Scientist: The target is an HTH-domain transcriptional regulator from Halapricum desulfuricans, possibly one domain of it: MPQSFQEVAAAEPDPDQALAIVFGLNGSERTAYAALCESDEPMSVQELADELDCALTTAYRIVDTLEAHRLVESKIIRDSTCQRSVYEAADPAVVAERMEAQVDQAYTDCRNAVETFATDPVADCGLFESGDRK

The starting nanobody, numbered sequentially along its chain, is: QVQLVESGGGLVQPGGSLRLSCVASGFTSDDSIMNWFRQAPGKEREFVAGVLWSDGTTYYADSVKGRFTVSRDDAKNTVYLQMNSLKPEDTGVYYCKRYDFDVDLALWGQGTQVTVSS

The two are predicted to dock like this:
Amino acid sequence: MPQSFQEVAAAEPDPDQALAIVFGLNGSERTAYAALCESDEPMSVQELADELDCALTTAYRIVDTLEAHRLVESKIIRDSTCQRSVYEAADPAVVAERMEAQVDQAYTDCRNAVETFATDPVADCGLFESGDRK
Amino acid sequence: QVQLVESGGGLVQPGGSLRLSCVASGFTSDDSIMNWFRQAPGKEREFVAGVLWSDGTTYYADSVKGRFTVSRDDAKNTVYLQMNSLKPEDTGVYYCKRYDFDVDLALWGQGTQVTVSS
């Protein structure tokens, strides 16, 4: 759900809140991301489920969401007869750059909407519609 | 080794329908999940729909609920995505992904292109 600028400013956002705002991550997803960031080694879905004390399907869906946002990267570890997928947090500098780009885009979009409001006097009055004036 | 192959993509007009298939070759386990994802140019890959193999439970992204249906044919190790009422925003490369909980292994297909335009 979108938040007002007043709510965001009043909350004095920290990195955790920035993830919620920019990527729409829920609490479990942010907790999982933090666990992956704090880990010195990549984690499997099983290891993450154990860390979070949640079901495997839940951990998988969380990882799926984080990967879709490119917040985590997967790789396959192989030994002679087995392979398995593990996940690690993406480079935080790259993530931060992407977050800045999204914030800049949202700022630009909001500024454009404000300018449109100021330059369309009929729309500013709450008159429904400019059909007659076309 | 297990491989996933998508098929069924193509060009379709808005309001049309397509049915995608994802065939898993090789050994698969009942304790797995098979998902469809899509990626439009310049956008992040996003979840579309999935099915849990063990009990057939299905999941859908809000943007496709009521329009898309995922189903499974156990005998053929195939998952289907029936896409109805297609919109231009459904355009993208559709990927299937299978995660095997017994061995903690995720595998991706190579994708199939879906284009919705007049």
């Amino acid at each position: 759900m979108p938040q007002s600028f007043q709510e965001v400013a009043a909350a004095e956002p920290d990195p955790d809140q920035a993830l919620a705002i920019v990527f729409g991550l829920n609490g479990s997803e942010r907790t999982a991301y933090a666990a992956l960031c704090e880990s010195d080694e990549p984690m499997s879905v099983q290891e993450l489920a154990d860390e979070l004390d949640c079901a495997l399907t839940t951990a998988y869906r969380i990882v799926d969401t984080l990967e879709a946002h490119r917040l985590v990267e997967s790789k396959i570890i192989r030994d002679s007869t087995c392979q398995r997928s593990v996940y690690e947090a993406a480079d935080p500098a790259v993530v931060a750059e992407r977050m800045e780009a999204q914030v800049d885009q949202a700022y630009t979009d909001c500024r454009n909407a404000v300018e449109t409001f100021a330059t369309d006097p009929v729309a500013d009055c709450g008159l429904f519609e400019s059909g007659d004036r076309k | 080794q297990v491989q996933l192959v998508e098929s069924g993509g193509g060009l379709v007009q808005p309001g049309g329908s397509l049915r995608l298939s994802c065939v898993a070759s090789g050994f698969t386990s009942d304790d797995s999940i098979m998902n469809w994802f899509r990626q439009a140019p310049g956008k992040e890959r996003e979840f579309v729909a999935g099915v849990l193999w063990s009990d057939g439970t299905t999941y859908y992204a809000d943007s496709v609920k009521g329009r898309f249906t995922v189903s499974r044919d156990d005998a053929k190790n195939t998952v289907y995505l029936q896409m109805n009422s297609l919109k231009p925003e459904d355009t993208g490369v559709y990927y299937c992904k299978r995660y095997d909980f017994d061995v903690d292994l995720a595998l991706w297909g190579q994708g199939t292109q879906v284009t919705v335009s007049s």

Colleague: All structures and binding effects here come from computation rather than measurement.

Scientist: Following N35Q+Y99F, how does the binder compare with the starting design?

Colleague: It is predicted to bind worse. In the starting binder, N35 in CDR1 hydrogen-bonds to Y60 and D64 on a target helix, while Y99 in CDR3 rests against target V45 and Y60. Glutamine lengthens one side chain and phenylalanine drops the other's hydroxyl. Either could spoil the fit, but the candidate has no reliable pose to show how.

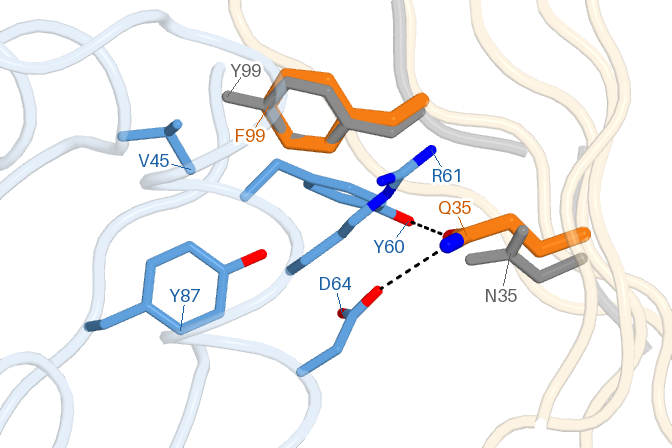
N35Q+Y99F is shown near target V45, Y60 and D64, with old side chains gray, new ones orange and target residues blue. Here and below, any dashes link polar atoms that lie close in one sampled model; the text follows the consensus of the predictions, so the two can differ.

Scientist: Which way does F101R+D104E, both in CDR3, shift affinity?

Colleague: Sharply downward, by prediction. Binder F101 lies against target L56, T57 and Y60, and binder D104 makes a backbone-to-backbone hydrogen bond with S85 on a target strand. The new contacts are uncertain. A charged arginine may suit that largely nonpolar patch poorly, though the longer glutamate could also contribute.

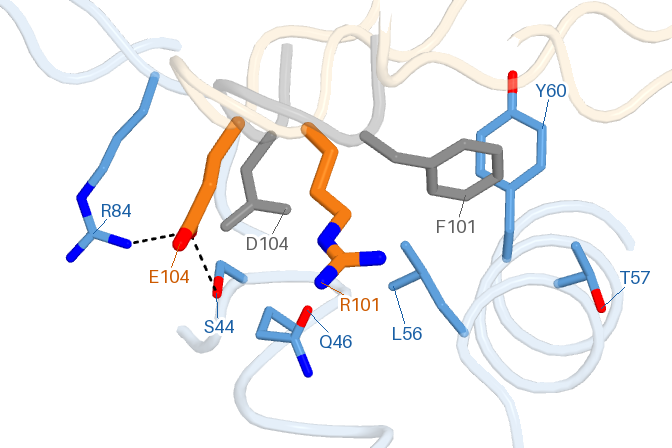
F101R+D104E is shown with target L56, T57, Y60 and R84.

Scientist: What is the impact of Y99H+L105F on binding strength?

Colleague: Predicted strength decreases. L105 in CDR3 nestles against the target's strand residues I76, Q83 and R84. Phenylalanine may be too bulky there, and histidine may cover target V45 and Y60 less well than tyrosine. Without a dependable structure, both remain guesses.

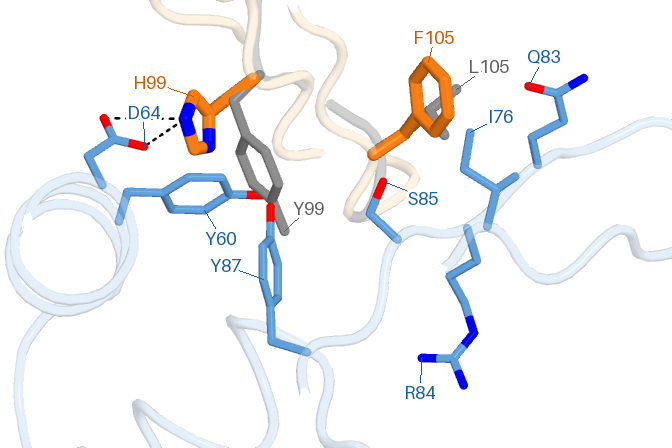
Y99H+L105F appears beside target Y60, I76, Q83 and R84.

Scientist: Is F101Y+L105P good or bad news for binding?

Colleague: Very bad news, the prediction says, and the binder's placement is unclear. Tyrosine adds a hydroxyl to the ring that meets target L56. Proline removes leucine's reach and constrains the backbone between binder D104 and A106, which both bond to target S85, so it could distort that pairing.

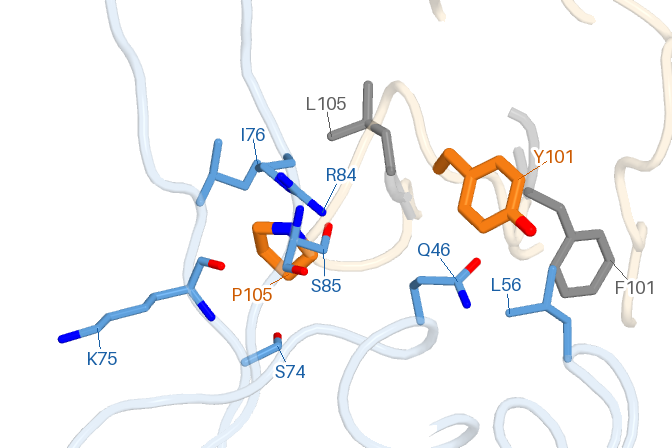
F101Y+L105P is overlaid on the earlier design's pose, near target L56, I76, R84 and S85.

Scientist: Does N35G+Y59T undermine what the running best does, or build on it?

Colleague: It builds on it, with better predicted binding, and becomes the running best. Glycine gives up the hydrogen bonds to target Y60 and D64 and makes no lasting contact. In CDR2, Y59 leans on target R61, which threonine only grazes. The binder also loses K97's salt bridge to target E67 and L105's contact with target I76. These losses do not explain the gain.

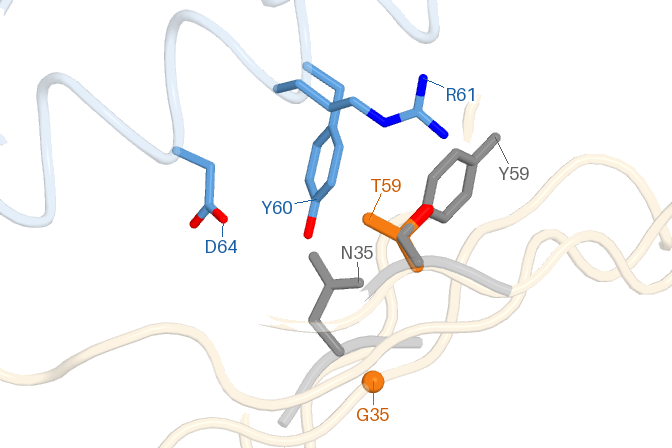
N35G+Y59T is shown with target Y60, R61 and D64.

Scientist: With N35G+Y59T carried forward, how does adding I33M+Y99H compare?

Colleague: It is expected to bind far worse. Binder I33, in CDR1, and Y99 both press against target Y60. A flexible methionine and a smaller, more polar histidine may hold that ring less snugly, although their positions are unresolved.

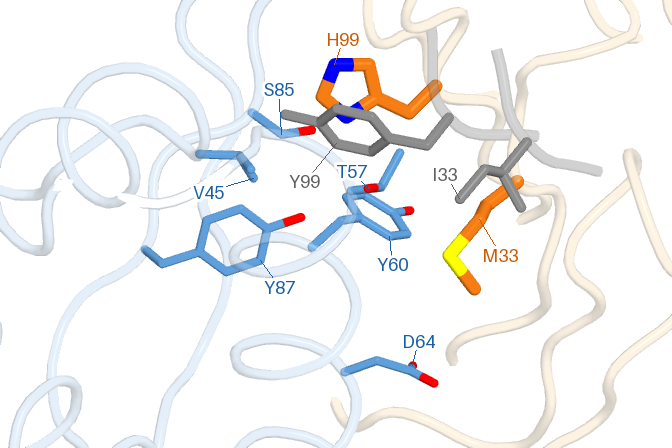
I33M+Y99H appears near target V45, T57 and Y60.

Scientist: In which direction does I33F+Y99V move affinity?

Colleague: Steeply downward in the model. Binder F33 loses isoleucine's contact with target Y60, while V99 still reaches that ring but no longer meets target V45. Binder K97 also comes off target Y60, and framework E44 loses a salt bridge that the running best makes with target R70. Packing around the target's Y60 seems to depend on shape as well as hydrophobicity.

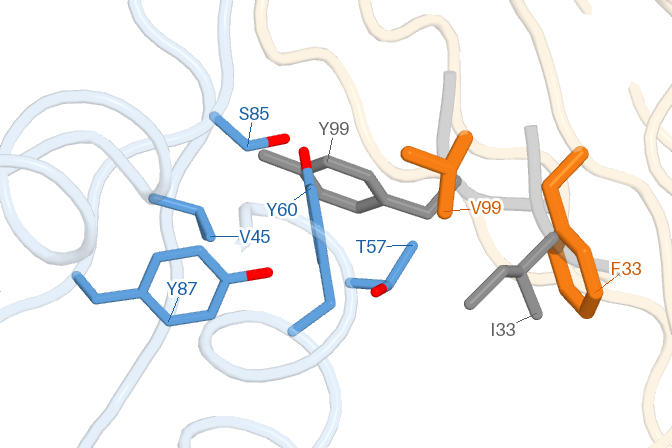
I33F+Y99V is drawn with target V45, T57 and Y60.

Scientist: What does D104M+A106S do to binding strength?

Colleague: Computed strength falls greatly. In the running best, binder D104 touches and hydrogen-bonds to target S44 and Q46, reaching the latter's backbone, and also pairs with target S85. A106 in CDR3 bonds to that same serine through its backbone. Methionine cannot replace aspartate's polar bonds, and serine adds a hydroxyl beside the strand, but no trustworthy pose shows whether either matters.

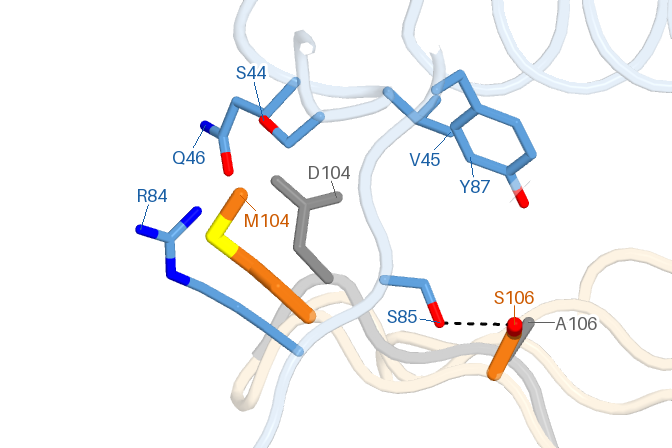
D104M+A106S is shown beside target S44, Q46 and S85.

Scientist: Is I33L+D102R good or bad news?

Colleague: Very bad news for predicted binding. Leucine moves the branch of the side chain that meets target Y60. D102 in CDR3 has no persistent target contact, so reversing its charge might act through loop shape or longer-range electrostatics. The new arrangement is too uncertain to tell.

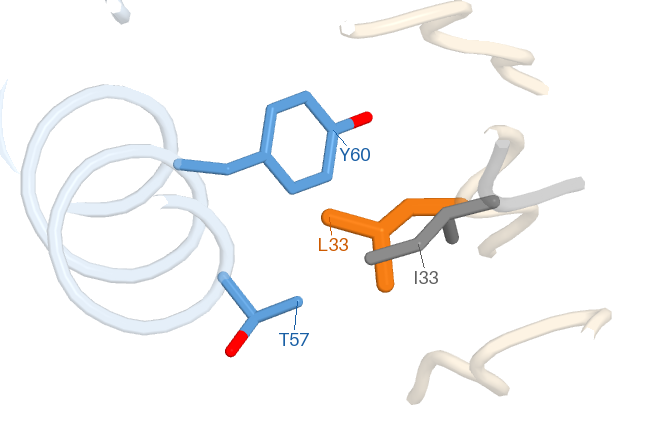
I33L appears with target T57 and Y60.

Scientist: Does Y99L+D104G undermine the running best or add to it?

Colleague: It is predicted to undermine it severely. Leucine removes the aromatic ring lying against target V45 and Y60. Glycine removes the side chain that meets target S44 and Q46, though it could still offer a backbone bond to target S85. The candidate has no settled pose, and this pair alone cannot separate the two effects.

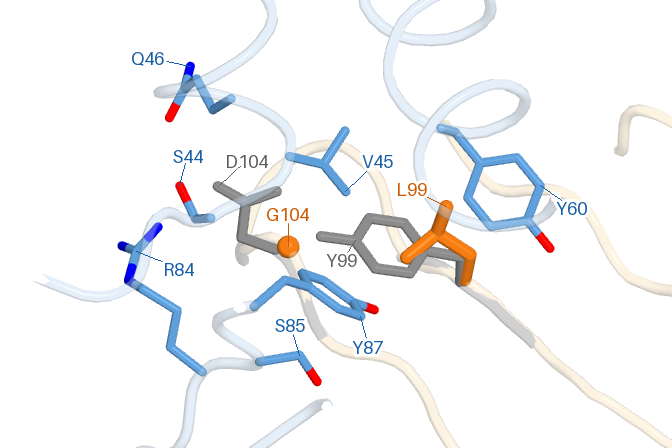
Y99L+D104G is overlaid on the earlier design's pose, near target S44, V45, Q46 and Y60.

Scientist: Following I33F+Y99F, how does the binder compare with the running best?

Colleague: Its modelled binding is far worse, with no clear placement. Both original residues touch target Y60. Keeping an aromatic ring at binder position 99 does not rescue a candidate carrying F33. That fits crowding at position 33, but the missing tyrosine hydroxyl could matter too.

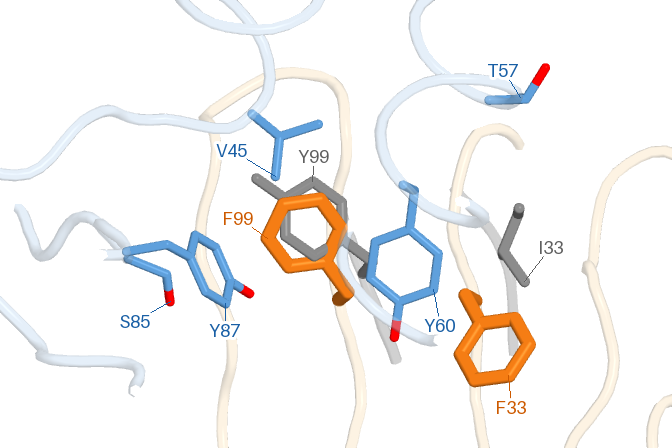
I33F+Y99F is shown near target V45, Y60 and Y87.

Scientist: Which way does affinity go with Y99H+L105D?

Colleague: Far downward, as computed. Histidine again replaces the tyrosine against target V45 and Y60, and aspartate replaces the leucine against target Q83 and R84. An acid near arginine might look attractive, but leucine probably uses the nonpolar parts of those residues. No new salt bridge can be established from this uncertain structure.

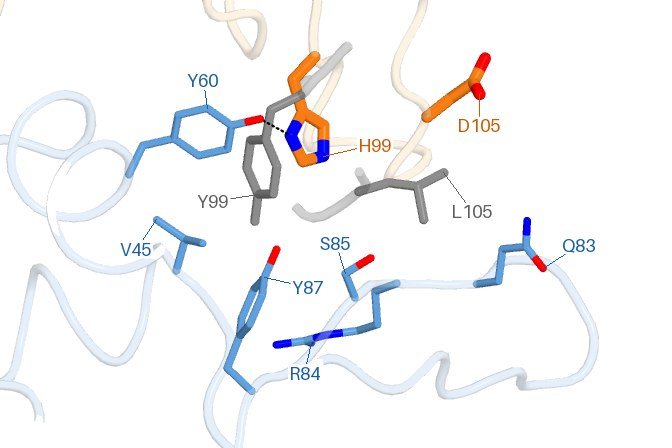
Y99H+L105D appears beside target V45, Y60, Q83 and R84.

Scientist: How does D104F+L105R affect binding strength?

Colleague: It is predicted to decrease greatly. Phenylalanine puts bulk where aspartate bonds to target S44 and Q46, and arginine puts positive charge where leucine touches target R84. Crowding and repulsion are plausible, though the new contacts are unknown.

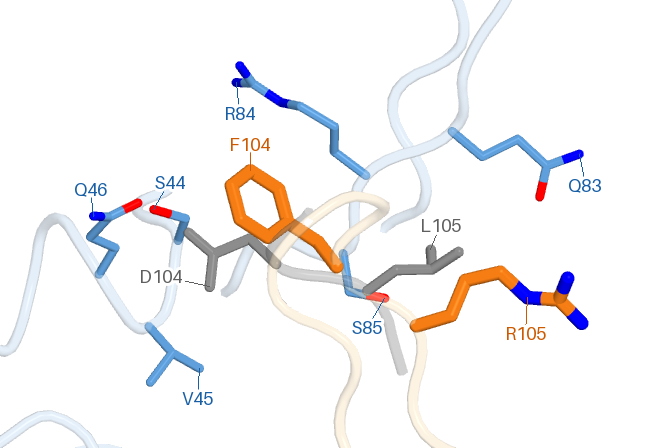
D104F+L105R is drawn with target S44, Q46, Q83 and R84.

Scientist: What kind of news is V103I+A106K for binding?

Colleague: Very bad, according to the prediction. V103 in CDR3 only brushes target Q83 and R84, and isoleucine enlarges it slightly. Lysine is much longer than alanine and might disturb the backbone bond to target S85, but there is no reliable pose to confirm that.

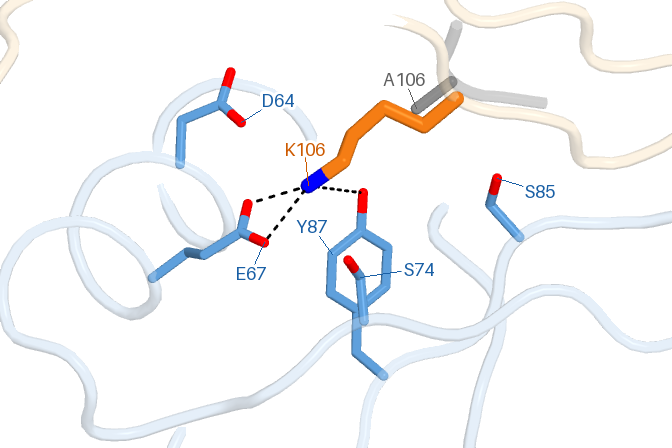
A106K is shown near target D64, E67, S85 and Y87.

Scientist: Does V103W+A106T undermine the running best or improve on it?

Colleague: It undermines predicted binding badly. Tryptophan greatly enlarges a residue at the fringe of target Q83 and R84, while threonine adds a branch beside the bond to target S85. The geometry is unresolved, but this stretch of CDR3 may have little spare room.

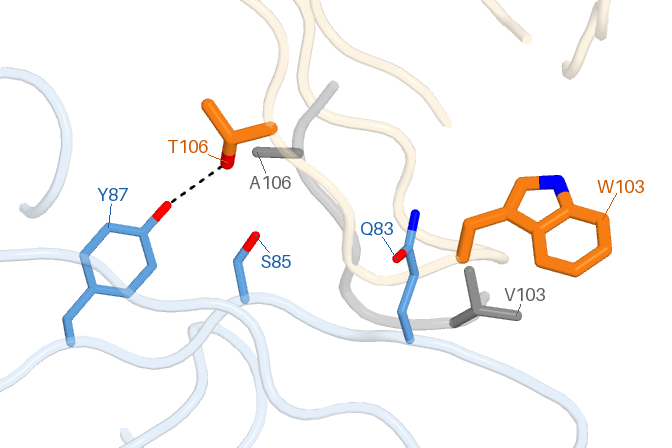
V103W+A106T appears with target Q83, S85 and Y87.

Scientist: How does the candidate with T59L+L105I compare?

Colleague: It is expected to bind far worse. Leucine replaces a small polar residue that hardly reaches target R61. Isoleucine branches closer to the backbone than the leucine resting on target Q83 and R84, which might upset the strand pairing. With no dependable pose, the contacts leave so large a drop unexplained.

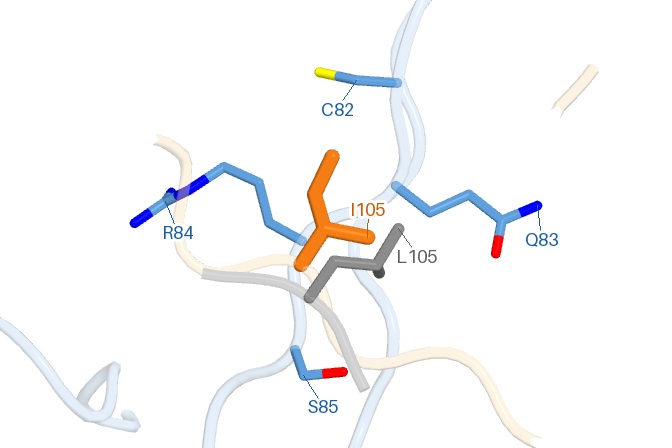
L105I is shown beside target Q83, R84 and S85.

Scientist: In which direction does G35D+D104G shift affinity?

Colleague: Upward, by prediction, making this the running best. Where glycine has no stable contact, binder D35 hydrogen-bonds to target Y60 and forms a salt bridge with target R61. Binder G104 gives up target S44 and Q46 but keeps the backbone pairing with S85. Framework F47 now meets target R61, and binder L105 regains target I76.

A short acid seems well matched to the target's tyrosine and arginine, although neither mutation is tested alone. Since D104G is tolerated here, Y99L becomes the likelier cause of the drop seen with Y99L+D104G.

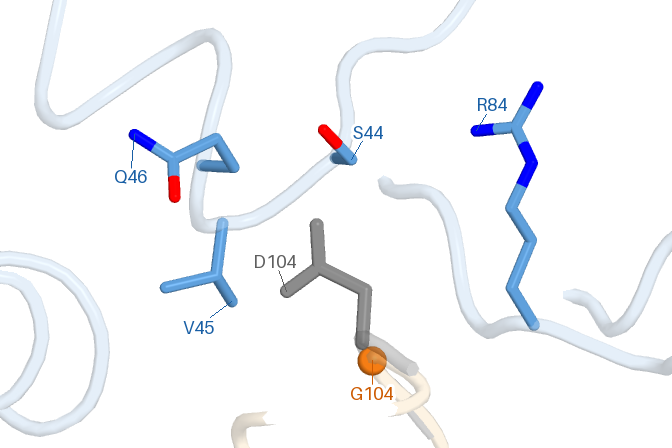
D104G is drawn with target S44, V45, Q46 and R84.

Scientist: With G35D+D104G carried forward too, what is the impact of F101L+G104Y?

Colleague: Predicted binding strength decreases. Binder L101 keeps target L56 but loses T57 and Y60, which phenylalanine also covers. Binder Y104 preserves the backbone bond to target S85 and adds contacts with target Q46 and L56. Those additions may fail to make up for the lost ring, or tyrosine may carry a cost of its own.

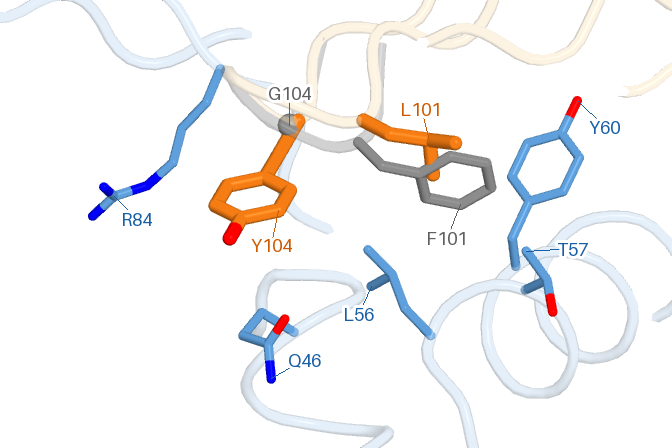
F101L+G104Y appears near target Q46, L56, T57 and Y60.

Scientist: Which design is best overall?

Colleague: The one that differs from the start by N35D+Y59T+D104G. It is predicted to bind far better than the starting nanobody, and its interface is modelled with confidence. Its sequence is: QVQLVESGGGLVQPGGSLRLSCVASGFTSDDSIMDWFRQAPGKEREFVAGVLWSDGTTTYADSVKGRFTVSRDDAKNTVYLQMNSLKPEDTGVYYCKRYDFDVGLALWGQGTQVTVSS

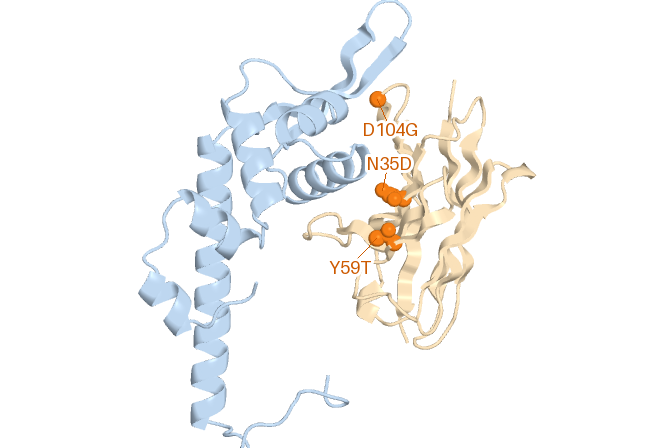
The whole final complex shows the target in pale blue and the binder in pale orange, with side chains that differ from the start as orange spheres.

Scientist: What does this target want from a binder?

Colleague: The predictions favor close packing around target Y60, supplied by the binder's branched I33, aromatic Y99 and F101, and long K97. Binder Y99 also covers target V45, while F101 spans target L56 and T57. Along the same helix, they favor complementary charges: binder D35 with target R61, binder K97 with target D64, and binder R45 with target E67. The binder's F37, E44, F47 and L52 add contacts with target D64, H69, R61 and T57, respectively.

At the target's strand, they favor backbone bonds from binder positions 104 and 106 to S85, with a leucine between them against target I76, Q83 and R84. Glycine suffices at binder position 104 in the final setting, as does threonine at 59.

They argue against reshaping binder I33, replacing Y99 or F101, exchanging L105 even for isoleucine, or enlarging A106. Every candidate changes two residues, so these cautions rest on recurring patterns rather than isolated effects.